# Designing a minibinder against NADH-quinone oxidoreductase subunit C

A phenylalanine, flanked by two leucines, sits in a loop of our target, NADH-quinone oxidoreductase subunit C from Chloroflexota. The site around it includes further loop residues and a helix bearing both aromatic and charged side chains. We approach it with a helical minibinder of 90 residues. All structures and binding outcomes here come from computation, not measurement.

Target sequence: MSDMETPLQAHLRAASRLLLQWSKETTTPEPNRVDVVIDATDLLAAVKAMQRANWGYLATITGIDLGVEAGEIELLYHFCSGAAVVTLRVRTPRDDPFVPSIYEIVPSVSFYERELIEMLGVTIVNTPNTQRLFLPDDWPAGVYPLRKDFKLEDAQTPGQGAGAGE

Starting binder: NQFIEEFRGMSRAEQREIVMRFVRFVLKLLRQMDESSEPMRRASRPRMRSFFRMYRRLMEILGDEDFPDSEEDRDDMEEFFRLLRKLEII

The two are predicted to dock like this:
């Protein structure tokens, strides 16, 4: 009858409305996706809002080094609900990347947060566990293998300052 | 070691995702090794063998015959093994 939204579109709009107060930019890269850019300082509030509304579940976190020229690392928090995907995008300065942990809201993220620390050098404030995942104990401190400027020779000599606590 | 025990307690879906994240990480290193000088390849081989041993431990725990189950993950896994063989890691 009317040119009404599909249930999928209505569901995505509900998430967009939840996040509107923190959104620096909202885009629809695909019909089933909404991306919302937010500040790191708003991440906890945004995740809590999604959780309280029972809007899907946090499926995964990915981190992207946007490169030396862009000067940022981007963190993507992907929420899924059926076919719908809502992604919180957080950009943080590459030279001192920093976001709050969301472990207190979604404890299952511990692995993803540890991966961000180890692979990209992101500081995840108040995350409960910063122990090594994949990298051996003798991997040089300050060498982050998923950064765009990483070179294999950077890993040749154990660096000064061991990983967290060692 | 400690991570291996944590991995053992994770869901099958988490285990599958973690293995592919590990494979893609090592794949980046293998690609750089493939384009490096022979002295660098020689120096890097023991560490890559150590990463391969970790891969084997993860796969033994996962024990999933249907994995990888997406075309993209299969392509990454095939390239992973192609480079492991080419670079004489295995």
């Amino acid at each position: 009858m009317s040119d009404m939204e599909t249930p999928l579109q209505a569901h995505l709009r509900a998430a967009s409305r939840l996040l509107l107060q923190w959104s620096k930019e909202t885009t629809t890269p695909e019909p089933n996706r909404v991306d919302v850019v937010i500040d790191a300082t708003d991440l906890l509030a945004a995740v809590k809002a999604m959780q309280r509304a029972n809007w899907g579940y946090l499926a995964t976190i990915t981190g992207i080094d946007l490169g030396v020229e862009a000067g940022e690392i981007e963190l993507l928090y992907h929420f899924c609900s059926g076919a719908a995907v809502v992604t919180l995008r957080v950009r943080t300065p590459r030279d001192d990347p920093f976001v709050p942990s969301i472990y207190e809201i979604v404890p299952s993220v511990s692995f993803y947060e540890r991966e961000l620390i180890e692979m990209l050098g992101v500081t995840i404030v108040n995350t409960p566990n910063t122990q090594r995942l994949f990298l051996p104990d003798d991997w040089p401190a300050g060498v982050y293998p998923l950064r765009k400027d990483f070179k294999l020779e950077d890993a040749q000599t154990p660096g000064q300052g061991a990983g967290a606590g060692e | 070691n400690q991570f291996i025990e944590e991995f053992r307690g994770m869901s099958r879906a988490e285990q599958r995702e973690i293995v592919m994240r590990f494979v893609r990480f090592v794949l980046k290193l293998l690609r750089q090794m493939d384009e490096s000088s022979e002295p660098m390849r020689r120096a890097s081989r023991p560490r890559m063998r150590s990463f391969f041993r970790m891969y084997r431990r993860l796969m033994e725990i996962l024990g999933d015959e249907d994995f990888p189950d997406s075309e993209e993950d299969r392509d990454d896994m095939e390239e992973f093994f192609r480079l492991l063989r080419k670079l004489e890691i295995i």

That loop phenylalanine is target Phe134. The binder's second helix runs across the site, with helices 1 and 3 adding contacts. Each design is built from, and compared with, the best so far, which we call the baseline.

## Design 1: F22I/L29A

In binder helix 2, Phe22 rests against target Phe134, and Leu29 against target Phe150. Note that F22I/L29A greatly weakens predicted affinity, so the starting binder remains the baseline.

No reliable bound arrangement emerges, leaving no new contacts to read. Shrinking two hydrophobic side chains may remove too much packing, but we cannot separate their effects.

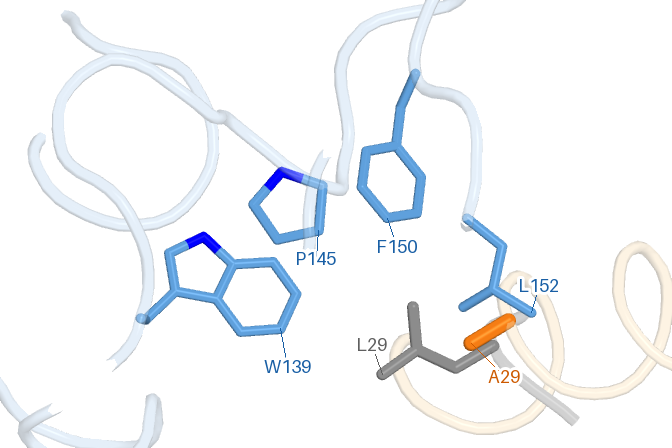
L29A, with the old side chain in gray, the new one in orange, and target Trp139, Pro145, Phe150 and Leu152 in blue. Throughout, dashed lines are the polar contacts of just the one model drawn; the description keeps to bonds found in a majority of the models.

## Design 2: E6L

Glu6, in binder helix 1, forms a salt bridge with target Arg114. The prediction is that E6L leaves the binder holding the target less tightly, and the baseline stands.

Leu6 lies against target Phe111 instead. Elsewhere, binder Leu29 reaches target Trp139, while binder Glu17 stops packing against target Tyr112. The added hydrophobic contact apparently does not repay the lost charge pair.

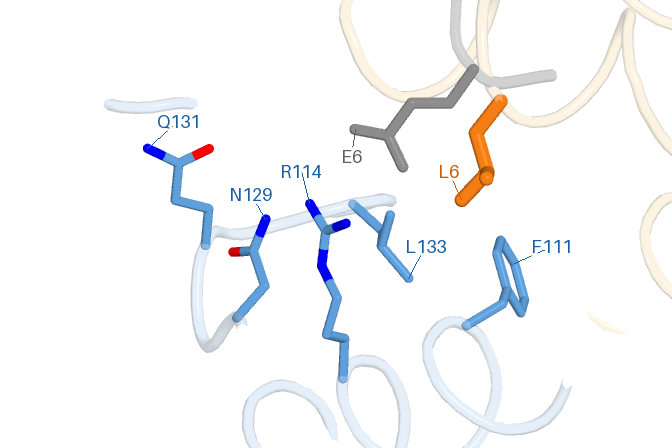
E6L beside target Phe111, Arg114 and Leu133.

## Design 3: F22L/L58F

Binder Phe22 touches target Phe134, whereas Leu58, in binder helix 3, has no lasting contact with the target. With F22L/L58F, predicted binding comes out stronger, and this design becomes the baseline.

Leu22 and Phe58 both meet target Phe134, while binder Phe3 and Phe25 lose contact with it. A leucine and a ring arriving from different helices may enclose it better, though neither replacement can be credited alone.

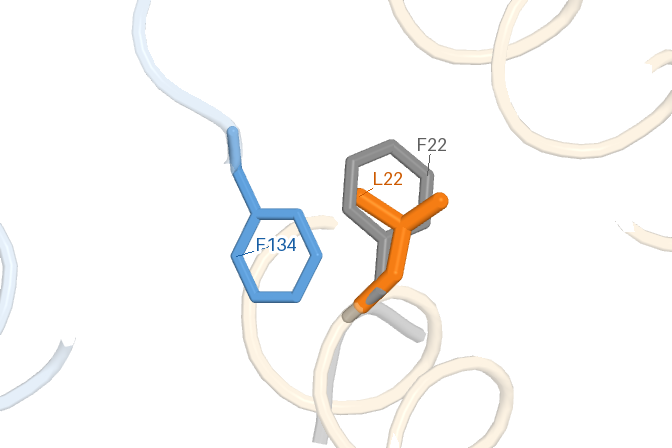
F22L beside target Phe134.

## Design 4: R21M/F25L

In binder helix 2, Arg21 forms a salt bridge with target Glu115, hydrogen-bonds to target Thr60 and the Ile61 backbone, and lies against Tyr112 and Phe134. Binder Phe25 touches target Met119, Leu135 and Pro145. Note that R21M/F25L leaves predicted affinity about as it is, so neither replacement is kept.

Met21 contacts target Phe111, Tyr112, Glu115 and Phe134, and Leu25 contacts target Met119, Phe134 and Pro145. Hydrophobic packing plausibly offsets the lost polar bonds.

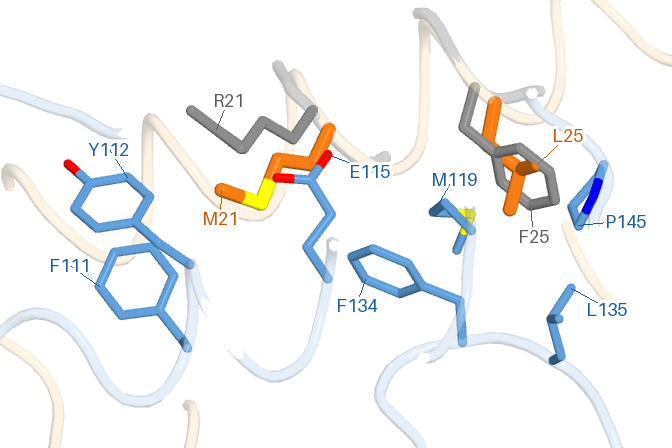
R21M/F25L among target Phe111, Tyr112, Glu115, Met119, Phe134 and Pro145.

## Design 5: R47K/F51W

In binder helix 3, Arg47 pairs with target Asp138, leans on Trp139 and hydrogen-bonds to the Ala155 backbone. Binder Phe51 touches target Pro136. R47K/F51W is expected to leave the binder attached about as tightly, and the baseline is unchanged.

Lys47 retains only the Trp139 contact. Trp51 also meets target Trp139 and hydrogen-bonds to the Phe134 backbone, so gains and losses may cancel.

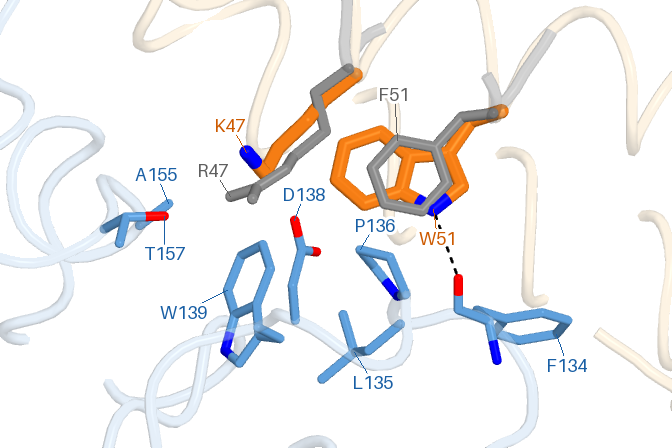
R47K/F51W near target Phe134, Pro136, Asp138, Trp139 and Ala155.

## Design 6: F25Y/F58N

Binder Phe25 sits against target Met119, Leu135 and Pro145, and binder Phe58 against target Phe134. With F25Y/F58N, computed binding comes out far weaker than for the baseline, and the pair is dropped.

Tyr25 hydrogen-bonds to target Glu115 and touches Met119, Phe134 and Leu146, while Asn58 makes no stable contact. Hydrogen bonds from binder Glu17 to target Thr60 and from binder Lys28 to the target Arg147 backbone disappear. Burying a hydroxyl, losing a ring, or both could be responsible.

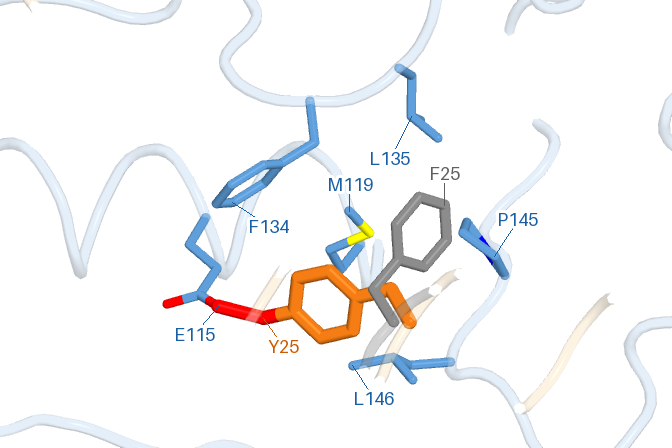
F25Y among target Glu115, Met119, Phe134, Pro145 and Leu146.

## Design 7: R42E/F51G

In binder helix 3, Arg42 has no persistent target partner, and Phe51 covers target Pro136. Note that R42E/F51G weakens predicted affinity, so the baseline stays.

Neither new residue holds a target contact. Glycine removes the ring and tends to destabilize helices, making it the likelier cause, although the charge reversal may contribute.

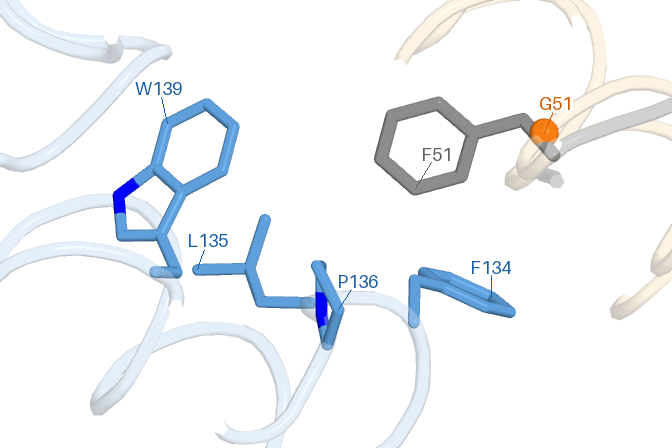
F51G beside target Phe134, Leu135, Pro136 and Trp139.

## Design 8: E14M

Glu14, early in binder helix 2, only grazes target Ser108. By prediction, E14M leaves the binder gripping the target more tightly. The baseline now carries E14M/F22L/L58F.

Met14 settles against target Phe111 and Tyr112. The benefit may come from that packing, or simply from having a nonpolar side chain in place of a carboxylate beside two aromatic rings.

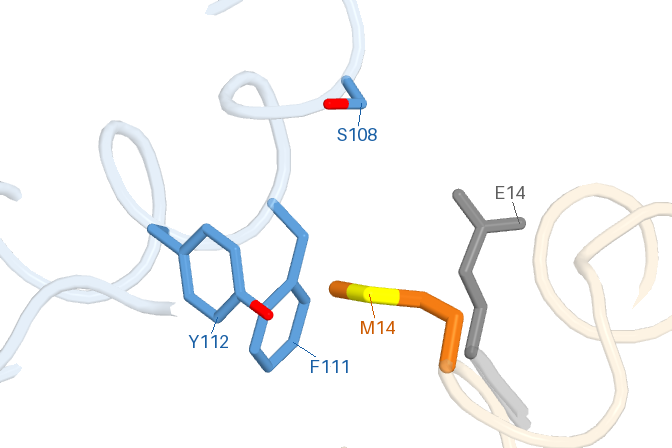
E14M beside target Ser108, Phe111 and Tyr112.

## Design 9: F3H

Phe3, in binder helix 1, contacts target Phe111 and Leu133. With F3H, modelled binding comes out weaker than for the baseline, which we keep.

His3 still touches target Leu133 and hydrogen-bonds to its backbone, but neither it nor binder Met14 now packs against target Phe111. The hydrogen bond seems a poor exchange for covering that ring.

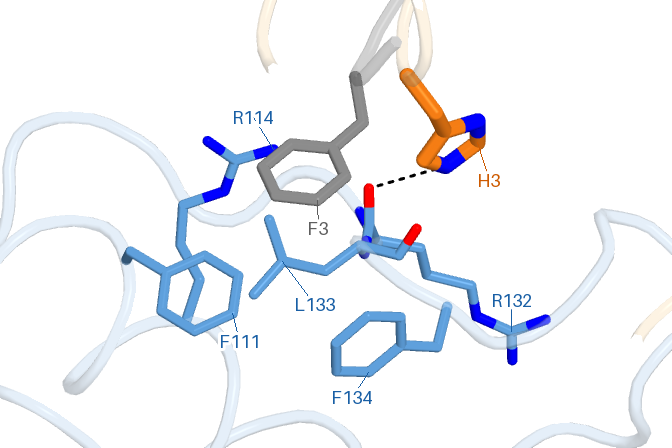
F3H near target Phe111, Leu133 and Phe134.

## Design 10: M14L/R47L

Binder Met14 rests on target Phe111 and Tyr112, while binder Arg47 engages target Asp138, Trp139 and Ala155. Note that M14L/R47L leaves computed affinity essentially unchanged, and it is not carried forward.

Leu14 merely brushes target Tyr112, and Leu47 lies against target Pro136 and Trp139. As in design 5, the salt bridge to Asp138 looks dispensable when other contacts are on offer.

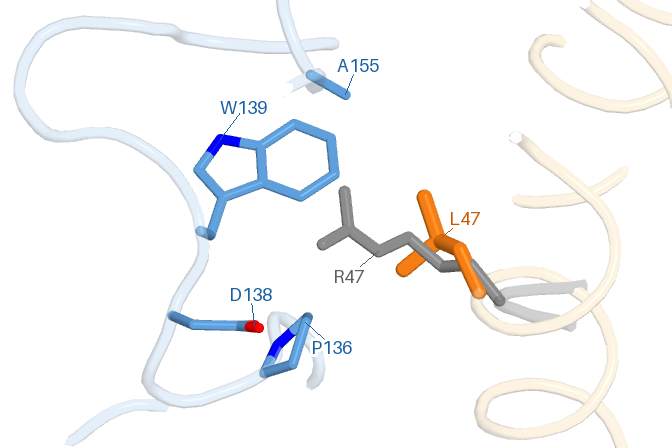
R47L near target Pro136, Asp138, Trp139 and Ala155.

## Design 11: R21Y

In this baseline, binder Arg21 makes polar bonds to target Thr60, Ile61 and Glu115 and runs alongside Phe111 and Tyr112. R21Y is predicted to leave the binder less tightly bound, so arginine stays.

Tyr21 touches target Glu115, Met119 and Phe134 but makes none of those bonds. Unlike methionine in design 4, it also misses target Phe111 and Tyr112, which suggests that this position needs a long, flexible side chain.

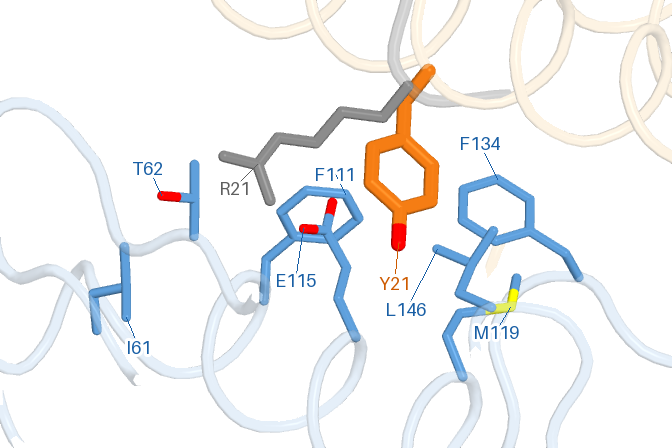
R21Y among target Ile61, Phe111, Glu115, Met119 and Phe134.

## Design 12: F25L

Binder Phe25 now contacts target Met119, Phe134, Leu135 and Pro145. With F25L alone, predicted binding comes out about equal to the baseline, which retains Phe25.

Leu25 occupies much the same patch, trading target Leu135 for Leu146. Hydrophobic bulk appears to matter more here than aromaticity.

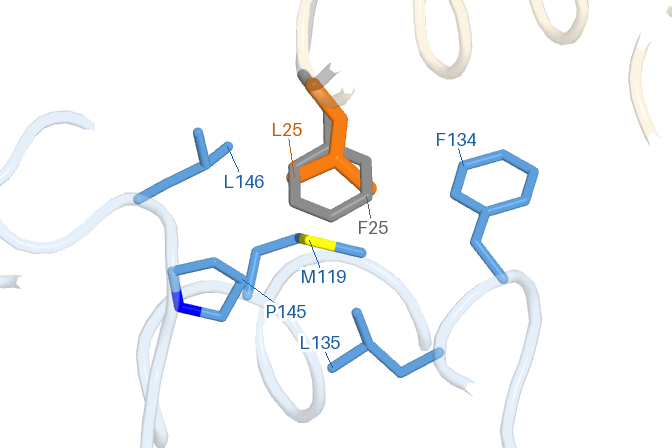
F25L among target Met119, Phe134, Leu135, Pro145 and Leu146.

## Design 13: F3Q/A43L

Binder Phe3 lies on target Phe111 and Leu133, and Ala43, in binder helix 3, scarcely reaches target Gln156. Note that F3Q/A43L lowers predicted affinity, and it is set aside.

Gln3 behaves like histidine, touching target Leu133 and bonding to its backbone while giving up Phe111. Leu43 makes only glancing contacts, including one with target Gln156. The resemblance to design 9 points to position 3 as the probable cause.

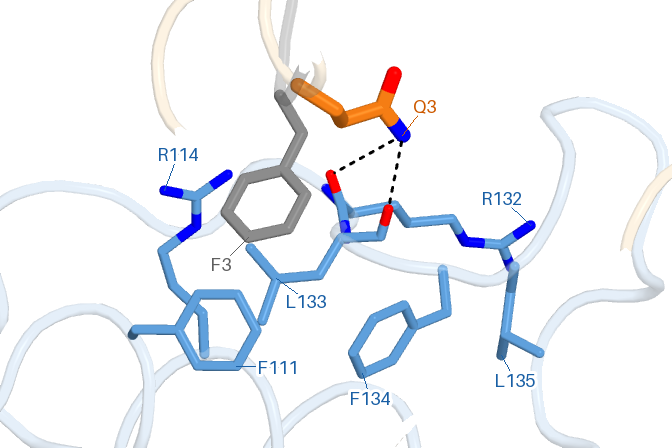
F3Q near target Phe111, Leu133 and Phe134.

## Design 14: M14L

Binder Met14, which covers target Phe111 and Tyr112, is now replaced on its own. M14L is expected to leave the binder holding on about as tightly, and Met14 stays.

Leu14 only skims the two rings. The gain in design 8 may therefore owe more to removing glutamate than to methionine's particular fit.

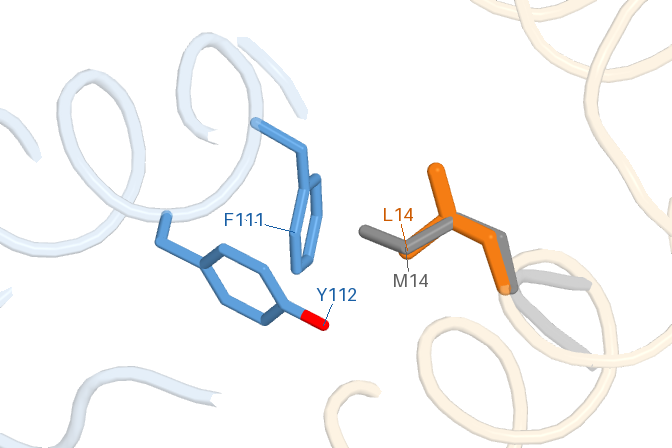
M14L beside target Phe111 and Tyr112.

## Design 15: A43L

Binder Ala43 sits at the rim of the interface, just within reach of target Gln156. With A43L, computed binding comes out level with the baseline, so we keep alanine.

Leu43 now presses against target Gln156, but binder Met40 loses that same contact, apparently an even exchange. This strengthens the case that F3Q causes the loss in design 13.

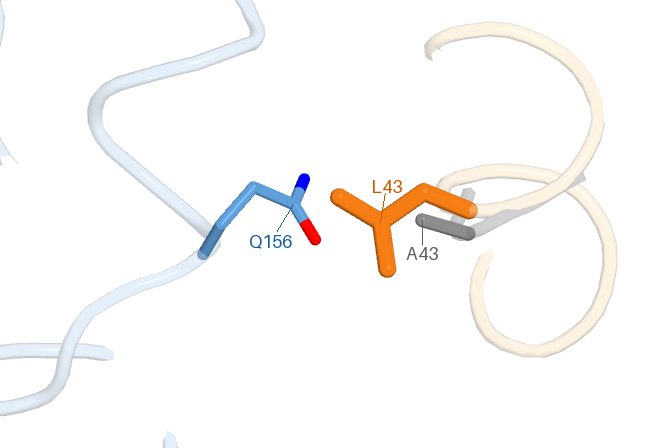
A43L beside target Gln156.

## Design 16: K28R/F58V

Lys28, in binder helix 2, hydrogen-bonds to the backbone of target Pro145 and Arg147, and binder Phe58 meets target Phe134. Note that K28R/F58V weakens modelled affinity, and the baseline holds.

Arg28 rests on target Leu146 without either hydrogen bond, and Val58 has no consistent contact. Either loss could explain the outcome, since lysine may suit those carbonyls better and valine may be too short to reach Phe134.

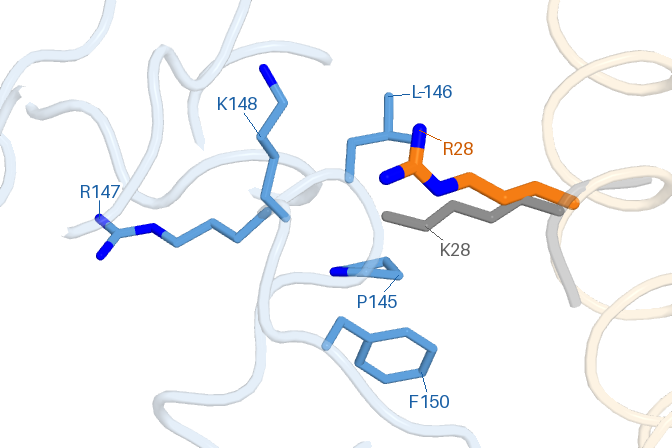
K28R near target Pro145, Leu146, Arg147 and Phe150.

## Design 17: A43T

Binder Ala43 has only its faint contact with target Gln156. A43T is predicted to leave the binder about as tightly bound, and it is not adopted.

Thr43 touches that glutamine just as lightly. The position seems too peripheral to discriminate among alanine, leucine and threonine.

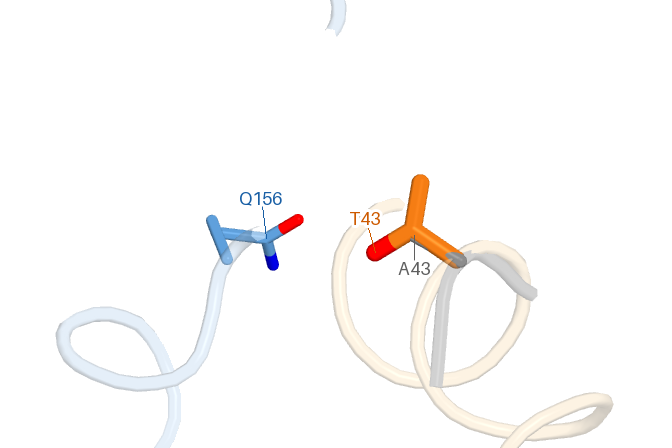
A43T beside target Gln156.

## Design 18: I18L

Ile18, in binder helix 2, contacts both target Phe111 and Phe134. With I18L, predicted binding comes out weaker than for the baseline, so isoleucine remains.

Leu18 only grazes target Phe134. Binder Met14 and Arg21 also lose target Phe111, although binder Glu6 and Met10 gain it. Because leucine and isoleucine are isomers, the likely explanation is shape: branching near the backbone appears to fit these two rings better.

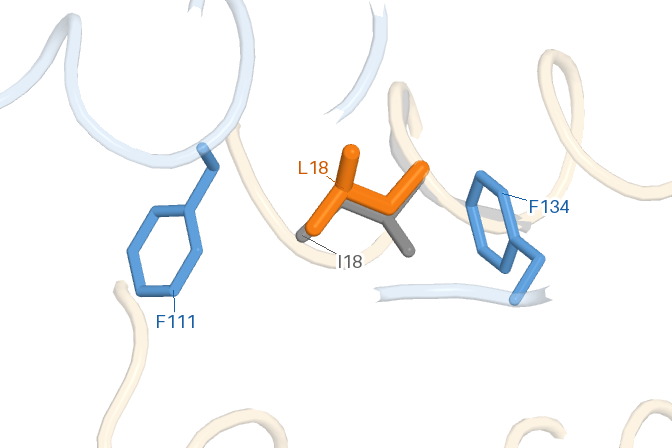
I18L beside target Phe111 and Phe134.

## What this target wants from a binder

The best design overall is design 8, carrying E14M/F22L/L58F. Its predicted binding is far stronger than that of the starting binder, and its interface is modelled with confidence.

Final binder: NQFIEEFRGMSRAMQREIVMRLVRFVLKLLRQMDESSEPMRRASRPRMRSFFRMYRRFMEILGDEDFPDSEEDRDDMEEFFRLLRKLEII

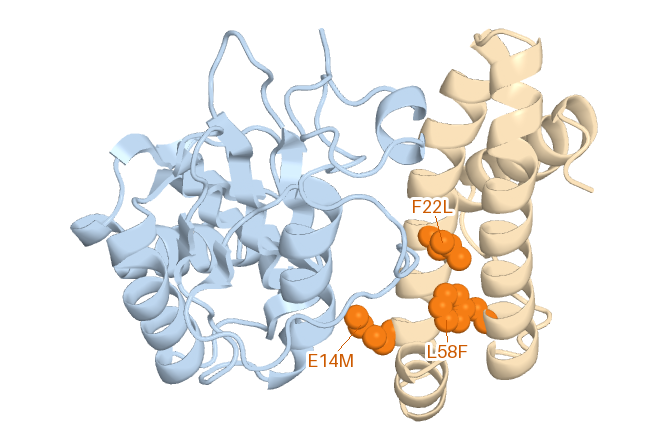
The whole final complex, with the target in pale blue, the binder in pale orange and the side chains from E14M/F22L/L58F as orange spheres.

The predictions favor hydrophobic cover for two neighboring parts of the target. Target Phe134 is surrounded by binder Ile18, Leu22, Phe25, Met54 and Phe58, with leucine serving equally well at position 25. The patch at target Phe111 and Tyr112 prefers phenylalanine at binder position 3, isoleucine at 18, and methionine or leucine over glutamate at 14.

Around this core, they favor keeping binder Glu6 opposite target Arg114, and a long, flexible side chain such as arginine at binder position 21. Binder Lys28 and a large aromatic at position 51 also look worth retaining, though that evidence, like the evidence for Leu22 and Phe58, comes from paired replacements. Binder positions 43 and 47 appear tolerant.

The predictions argue against polar residues at binder position 3, leucine at 6 or 18, and tyrosine at 21. Designs that put a small side chain at 29, 51 or 58 also fare worse, each alongside a second replacement. On this surface, a new hydrogen bond should not be expected to make up for uncovering one of the target's aromatic rings.